Designing a minibinder against an aminopeptidase P N-terminal domain

The binder covers an exposed strand of the target and its neighboring loops and helices, a surface rich in aspartate and glutamate with some hydrophobic side chains among them. The target is a gammaproteobacterial aminopeptidase P N-terminal domain-containing protein, and the binder has 87 residues. All structures and binding effects here, however plausible, are computed rather than measured.

Target sequence: MKLPQADFQHRRNCLAEKMGPNSIAIIATREEMYRNRDADYKFRADSSFFYLTGFAEPEAVAVIETFDDVTDYSYSLFCRERNREMEIWNGYRAGIDGAIEEYEADEAYAIDLLDEEIIEKLLNKERLYYRIGHNAAFDARVSQWIKKANAEHRH

Starting binder, the first lead: MRRDGVRLRKFQVEMPLSPGDPERLEVLLFLRPDEDGNYRVVKARSPDGEDIAEYVQRVELDENGRLQAILRDPETGEIWTEPLRER

Computed backbone of the complex, before any changes:
């Protein structure tokens, strides 16, 4: 049974208020890929993707954009598309429609569109909120997005 | 082929809870285009933050090409229309 979506919406509302106006937050789903070899530890869900979205699938990114009025923020979810073949063997996916209909995203896109769609969202933002240090490959992608967005801004 | 992203459109409607009610509420509608090019209401939010989508039967274009909401009183079944304003 899924948790009530109202709880996750409240958490997103609180985040948007803390972010302030004209800002963007990028929150990738992540799971600790390694356990400490000397000790086990459990997956943490502090300010994590699941805490804000209730979305348990891998290969997902949440983007929160605030504008002049932080209560009128945009919540975007990038996730796996529906795939009948994969779902028969590997189980249910929410898909783009499910992200909107079941998980209350305001916008939803296939995850492989992230590098393309995120550039426009980064334009004209005063702040980026992103936790560096949990996934080096993803950190590098974010850096390239920032670099590309800055280049487009200059002209 | 263009990718299949979805972006909900936000609209305002000023509506009574039933026809003839002098009290009017400013409600937010979150719309999605359907496969026929019409709009479907995904969620509707009252000023109190409550989901009131059951009051909204559908949206459609009026004779001038502007969106309007077809509203329904859940208790009586009465139907009426109100104009939408995009936010």
């Amino acid at each position: 049974m899924k948790l009530p979506q109202a709880d996750f919406q409240h958490r997103r509302n609180c985040l948007a208020e803390k972010m302030g106006p004209n800002s963007i937050a990028i929150i990738a789903t992540r799971e600790e890929m390694y356990r400490n070899r000397d000790a086990d530890y459990k997956f943490r869900a502090d300010s994590s993707f699941f805490y804000l979205t209730g979305f348990a699938e891998p290969e997902a990114v949440a983007v929160i954009e605030t504008f002049d009025d932080v209560t009128d923020y945009s919540y975007s979810l990038f996730c796996r598309e529906r795939n009948r073949e994969m779902e028969i063997w590997n189980g249910y996916r929410a898909g783009i429609d499910g992200a909107i209909e079941e998980y209350e995203a305001d916008e939803a896109y296939a995850i492989d569109l992230l590098d393309e769609e995120i550039i426009e969202k980064l334009l004209n933002k005063e702040r980026l909120y992103y936790r560096i240090g949990h996934n080096a490959a993803f950190d590098a992608r974010v850096s390239q997005w920032i670099k590309k967005a800055n280049a487009e801004h200059r002209h | 082929m263009r990718r299949d992203g979805v972006r909900l459109r936000k609209f305002q409607v000023e509506m009574p809870l039933s026809p003839g009610d002098p009290e009017r509420l400013e409600v937010l509608l979150f719309l999605r285009p359907d496969e026929d090019g019409n709009y479907r209401v995904v969620k509707a939010r009252s000023p109190d933050g409550e989901d009131i989508a059951e009051y909204v039967q559908r949206v459609e274009l009026d004779e001038n090409g502007r969106l309007q909401a077809i509203l329904r009183d859940p208790e009586t079944g009465e139907i009426w229309t109100e104009p939408l304003r995009e936010r």

The first design carries K43E, which appears strongly detrimental to predicted binding. On the binder's fourth strand, Lys43 forms a salt bridge with target Asp106 and a hydrogen bond to the backbone of target Glu104. Glutamate would face these acids with a like charge, and no reliable bound structure emerges.

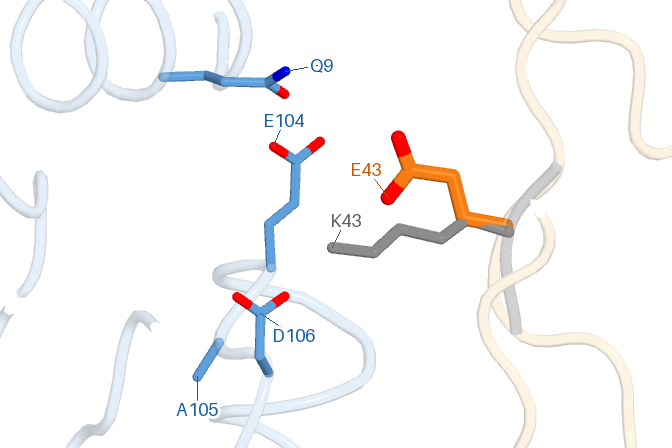
K43E overlaid on the earlier pose near target Glu104 and Asp106, with the old side chain gray, the new one orange and target residues blue. Here and below, any dashes link polar atoms that lie close in one sampled model; the text counts only contacts that most of the models share.

Next comes K10N, which is predicted to make the binder stick much less tightly. Lys10, on the second strand, pairs with target Asp72. Asparagine is shorter and neutral, and the complex becomes uncertain, suggesting that polarity alone is not enough here.

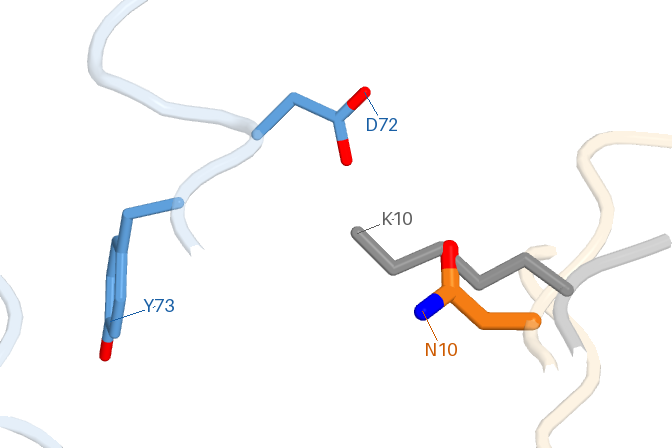
K10N overlaid on the earlier pose near target Asp72 and Tyr73.

After K10E, the modelled interface is far less stable. Glutamate replaces the attraction to target Asp72 with likely repulsion, and no dependable pose is found. As with asparagine, the lost positive charge is a probable cause.

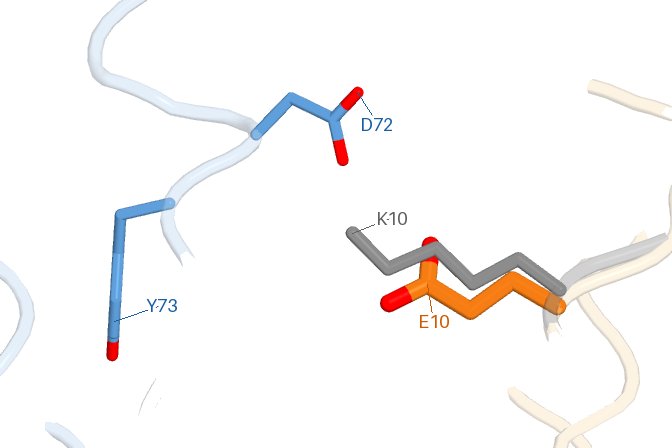
K10E overlaid on the earlier pose near target Asp72 and Tyr73.

G5F/L8P/R40Y appears very harmful to predicted binding. Binder Gly5 only grazes the target, but Leu8 rests against target Ile100 and hydrogen-bonds backbone to backbone with Asp106, while binder Arg40 pairs with target Glu101. Proline lacks a backbone NH and tyrosine lacks the charge. With no credible pose, blame cannot be divided.

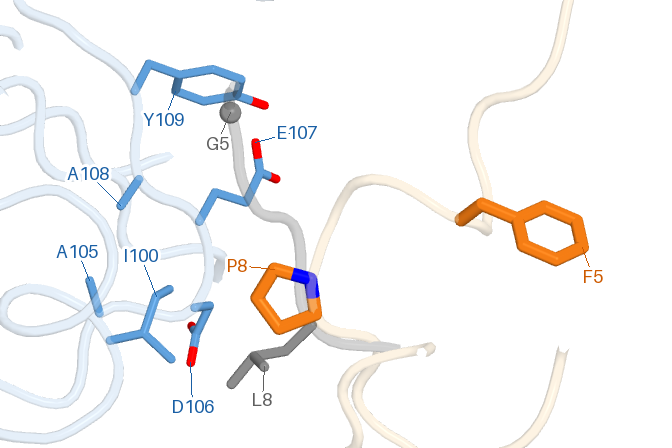
L8P and G5F overlaid on the earlier pose near target Ile100 and Asp106 through Tyr109.

Put simply, D4R is expected to make the binder stick more tightly. In the binder's opening loop, Asp4 sits near the like charge of target Glu81. Arginine forms salt bridges with Glu81 and Asp112, lies against Leu113 and makes a backbone hydrogen bond with Ala110, apparently turning repulsion into attraction. Elsewhere, binder Leu28, Phe30 and Arg45 gain packing contacts. This design becomes the current lead.

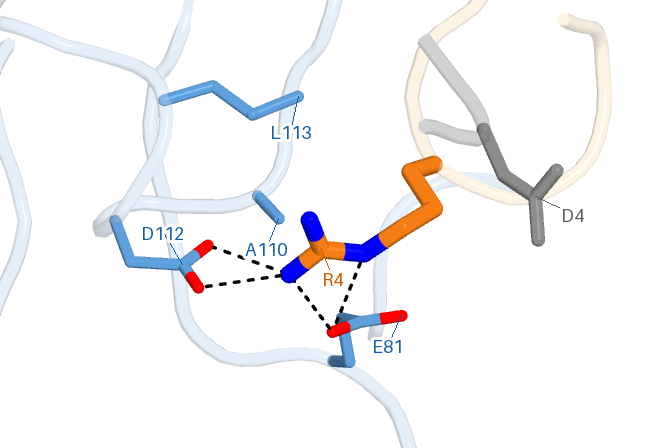
D4R with target Glu81, Ala110, Asp112 and Leu113.

With L8K/R40E/D51E, the computed interface is much less stable. Lysine replaces the leucine against hydrophobic target Ile100, glutamate reverses the charge facing target Glu101, and binder position 51 stays acidic near target Glu104. The first two changes are plausible culprits, but the pose is too uncertain to tell.

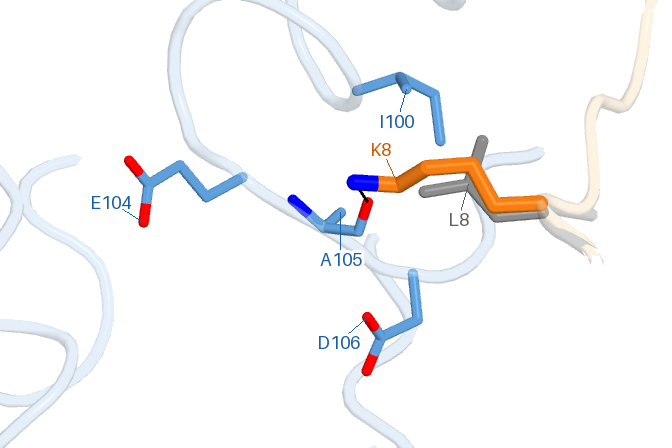
L8K near target Ile100 and Asp106.

G5R appears beneficial to predicted binding. Where glycine on the first strand hardly meets the target, arginine lies against Tyr109 and reaches Glu117. Binder Arg7 gains contacts with the same residues. A long side chain with a charged tip seems to suit an aromatic ring beside an acid, and G5R joins D4R in the current lead.

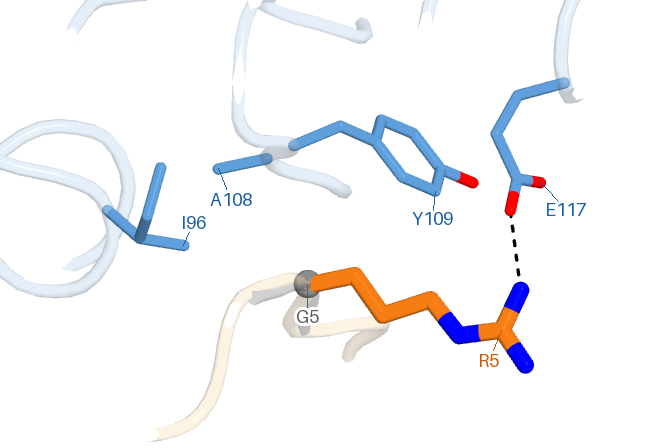
G5R with target Tyr109 and Glu117.

R2K/F30M/K43E is predicted to loosen the binder's hold greatly. Binder Arg2 only brushes target Glu81 in this lead, and Phe30 rests on target Asp106. No trustworthy pose remains. K43E alone had a similar effect earlier, so little can be learned about its companions.

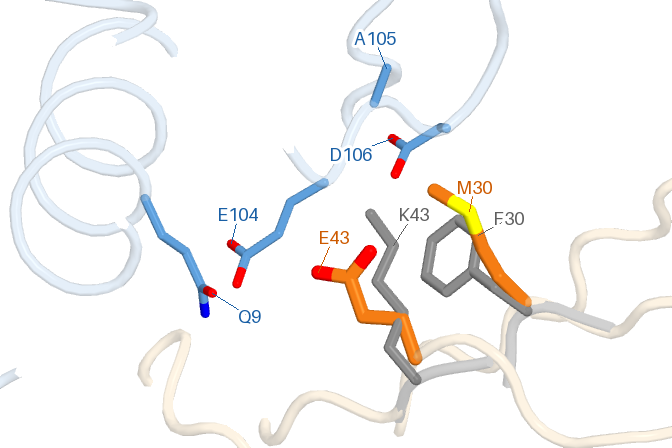
K43E and F30M overlaid on the earlier pose near target Glu104 and Asp106.

The interface after R3I/K10R/E26R is predicted to be more stable. Ile3 packs against target Ile96, which Arg3 scarcely reaches. Arg10 keeps the salt bridge to target Asp72, adds one to Asp106 and hydrogen-bonds to the backbone of Asp72 and Tyr73. On the third strand, Arg26 pairs with target Asp69, whereas Glu26 has no lasting contact. Any of the three may contribute, and all enter the current lead.

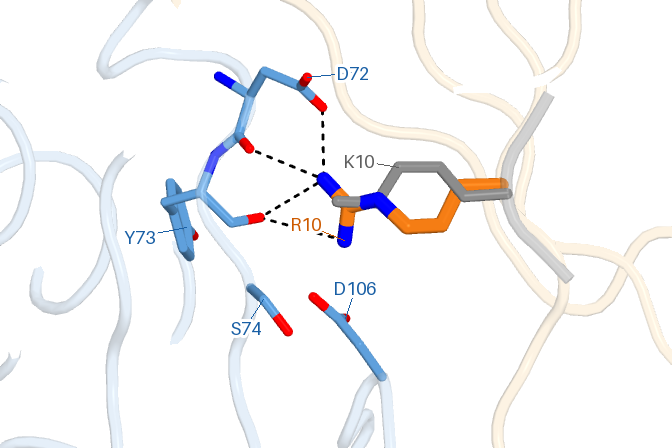
K10R with target Asp72, Tyr73 and Asp106.

R87S appears inconsequential for predicted binding. The binder's terminal arginine pairs with target Asp72, which serine only skims. That salt bridge may matter little because chain ends are mobile and binder Arg10 already engages this acid. The current lead keeps Arg87.

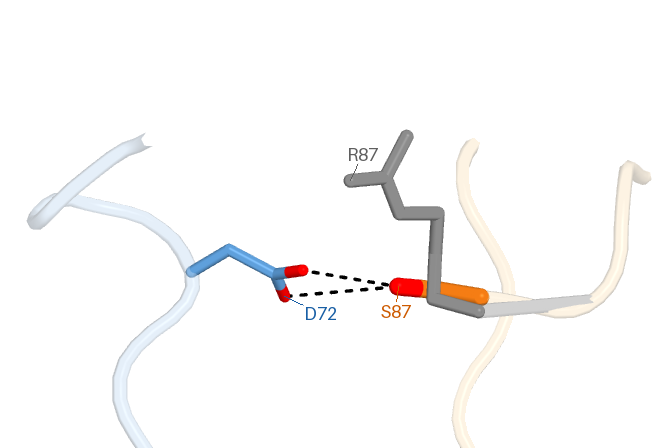
R87S beside target Asp72.

R4Y/V6M/L28R is expected to make the binder stick less tightly. Tyr4 keeps the backbone bond to target Ala110 but loses the salt bridges to Glu81 and Asp112. Met6 touches target Ile100 but, unlike valine, misses Ile96. Arg28 adds a hydrogen bond to the backbone of target Thr71, while binder Arg45 shifts from target Tyr73 toward Gln9 and Glu104. The losses seem to outweigh the gains, though no mutation is isolated.

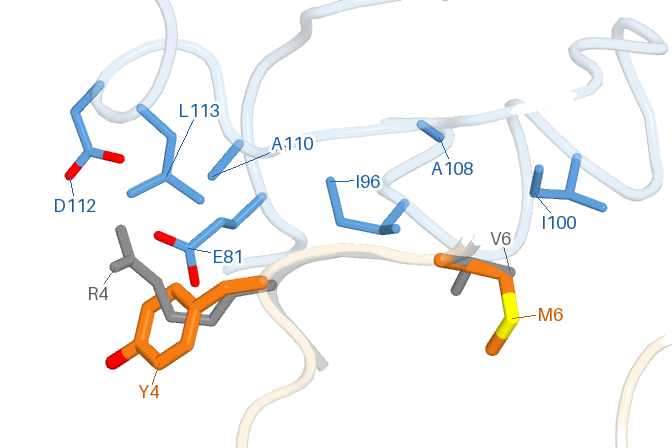
R4Y and V6M with target Glu81, Ile96, Ile100 and Asp112.

After R7N/R10A/R45N, the modelled interface is far less stable. Binder Arg7 engages target Glu107, Tyr109 and Glu117, while Arg10 and Arg45 hold the region around target Tyr73 and Asp106. The short, neutral replacements cannot form salt bridges, which plausibly explains why no convincing complex forms.

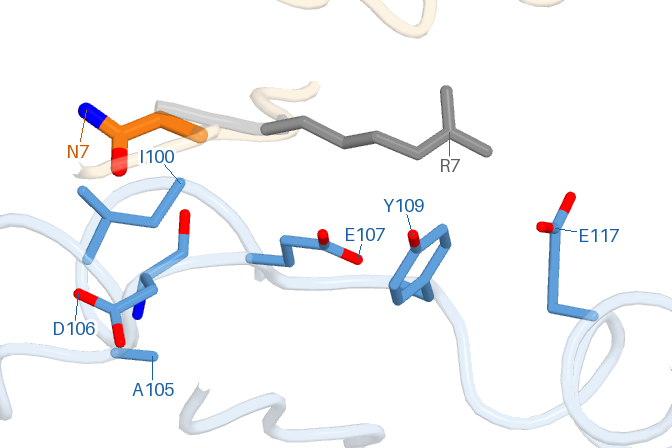
R7N near target Glu107, Tyr109 and Glu117.

F30Y appears detrimental to predicted binding. Either ring packs against target Asp106, so the direct contact does not explain the result. The added hydroxyl may disturb its neighbors: binder Arg10 loses its bonds to target Tyr73 and Asp106, and Lys43 its packing on target Glu104, although Arg45 gains a salt bridge there.

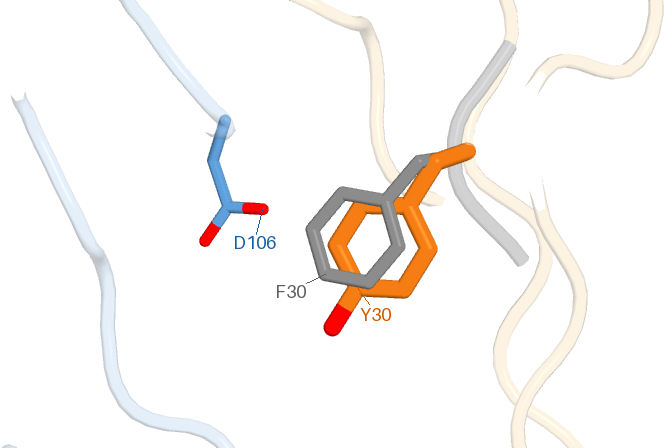
F30Y beside target Asp106.

R2K/F30Y/K43N is predicted to make the binder hold less tightly. Lys2 preserves the salt bridge that Arg2 now makes with target Glu81. Asn43 still rests on target Glu104 but gives up lysine's hydrogen bond and salt bridge, and binder Arg10 again loses target Asp106. New contacts with target Gln9 and Thr71 apparently do not compensate. Since F30Y is unfavorable alone, the cost of K43N is unclear.

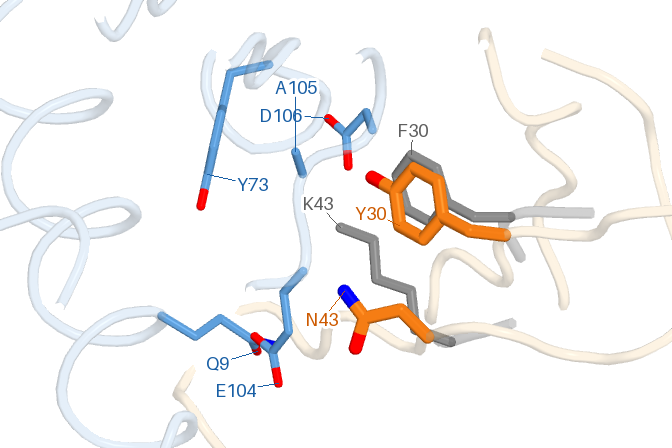
K43N and F30Y with target Glu104 and Asp106.

With K43E alone on the current lead, the computed interface is much less stable. Lysine's contacts with target Glu104 and Asp106 again give way to an unresolved pose. The contacts gained elsewhere do not seem to offset a charge reversal here.

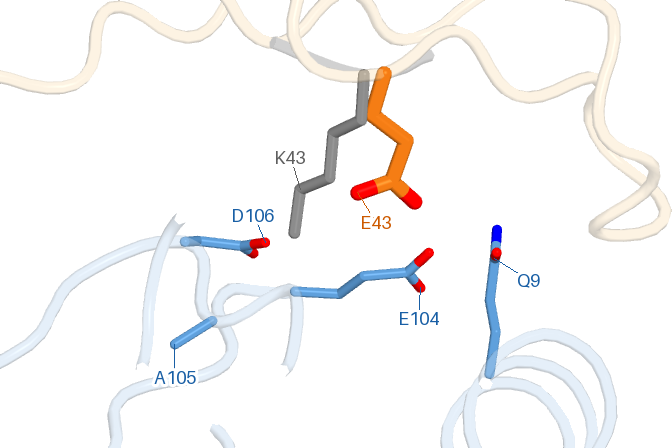
K43E overlaid on the lead's pose near target Glu104 and Asp106.

K43S appears strongly detrimental to predicted binding. Serine makes no persistent contact with the target, so avoiding repulsion seems insufficient. Asparagine, which still reaches target Glu104, fared less badly within its combination, hinting that reach matters as well as charge.

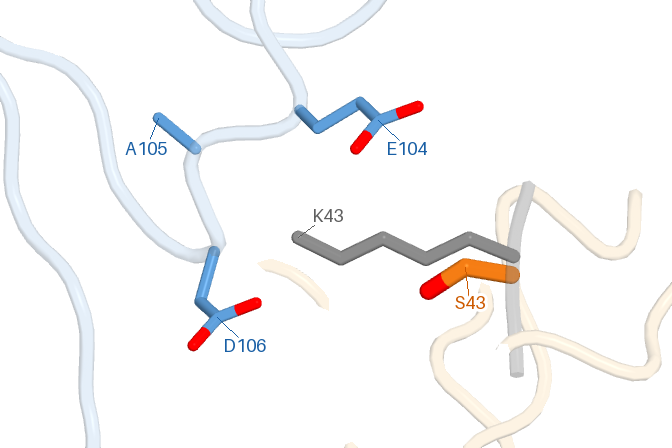
K43S near target Glu104 and Asp106.

The best design overall carries R3I/D4R/G5R/K10R/E26R. It is predicted to bind far better than the starting design, and its interface is modelled with confidence.

Final sequence: MRIRRVRLRRFQVEMPLSPGDPERLRVLLFLRPDEDGNYRVVKARSPDGEDIAEYVQRVELDENGRLQAILRDPETGEIWTEPLRER

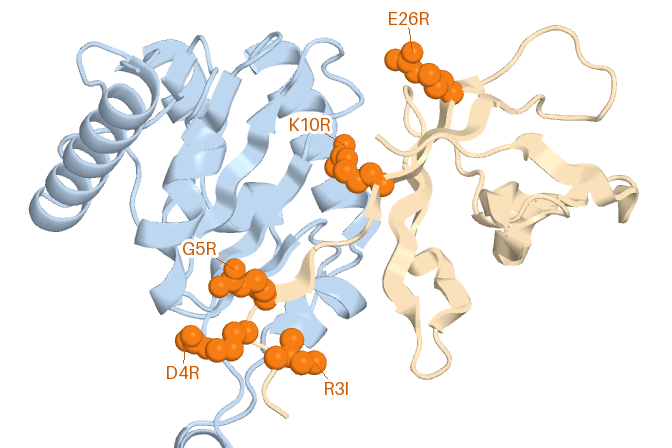
The final complex, with the target pale blue, the binder pale orange and side chains that differ from the start as orange spheres.

The predictions favor long, positive side chains facing this target's acids. The clearest cases are binder Arg4 at target Glu81 and Asp112, Arg5 at Tyr109 and Glu117, lysine or arginine at position 10 beside Asp72, and Lys43 at Glu104 and Asp106. Binder Arg7, Arg26, Arg32, Arg40 and Arg45 extend this pattern, though none is tested alone, while Arg87 seems dispensable.

The favored design also sets hydrophobic binder Ile3, Val6 and Leu8 against target Ile96 and Ile100, with backbone hydrogen bonds from positions 4, 6 and 8 to the target's exposed strand and the loop before it. The predictions argue against acids at binder positions 4, 10 and 43, short neutral residues at 10 and 43, and tyrosine in place of Phe30. Proline or lysine at position 8 is also suspect, though each is tried only in combination.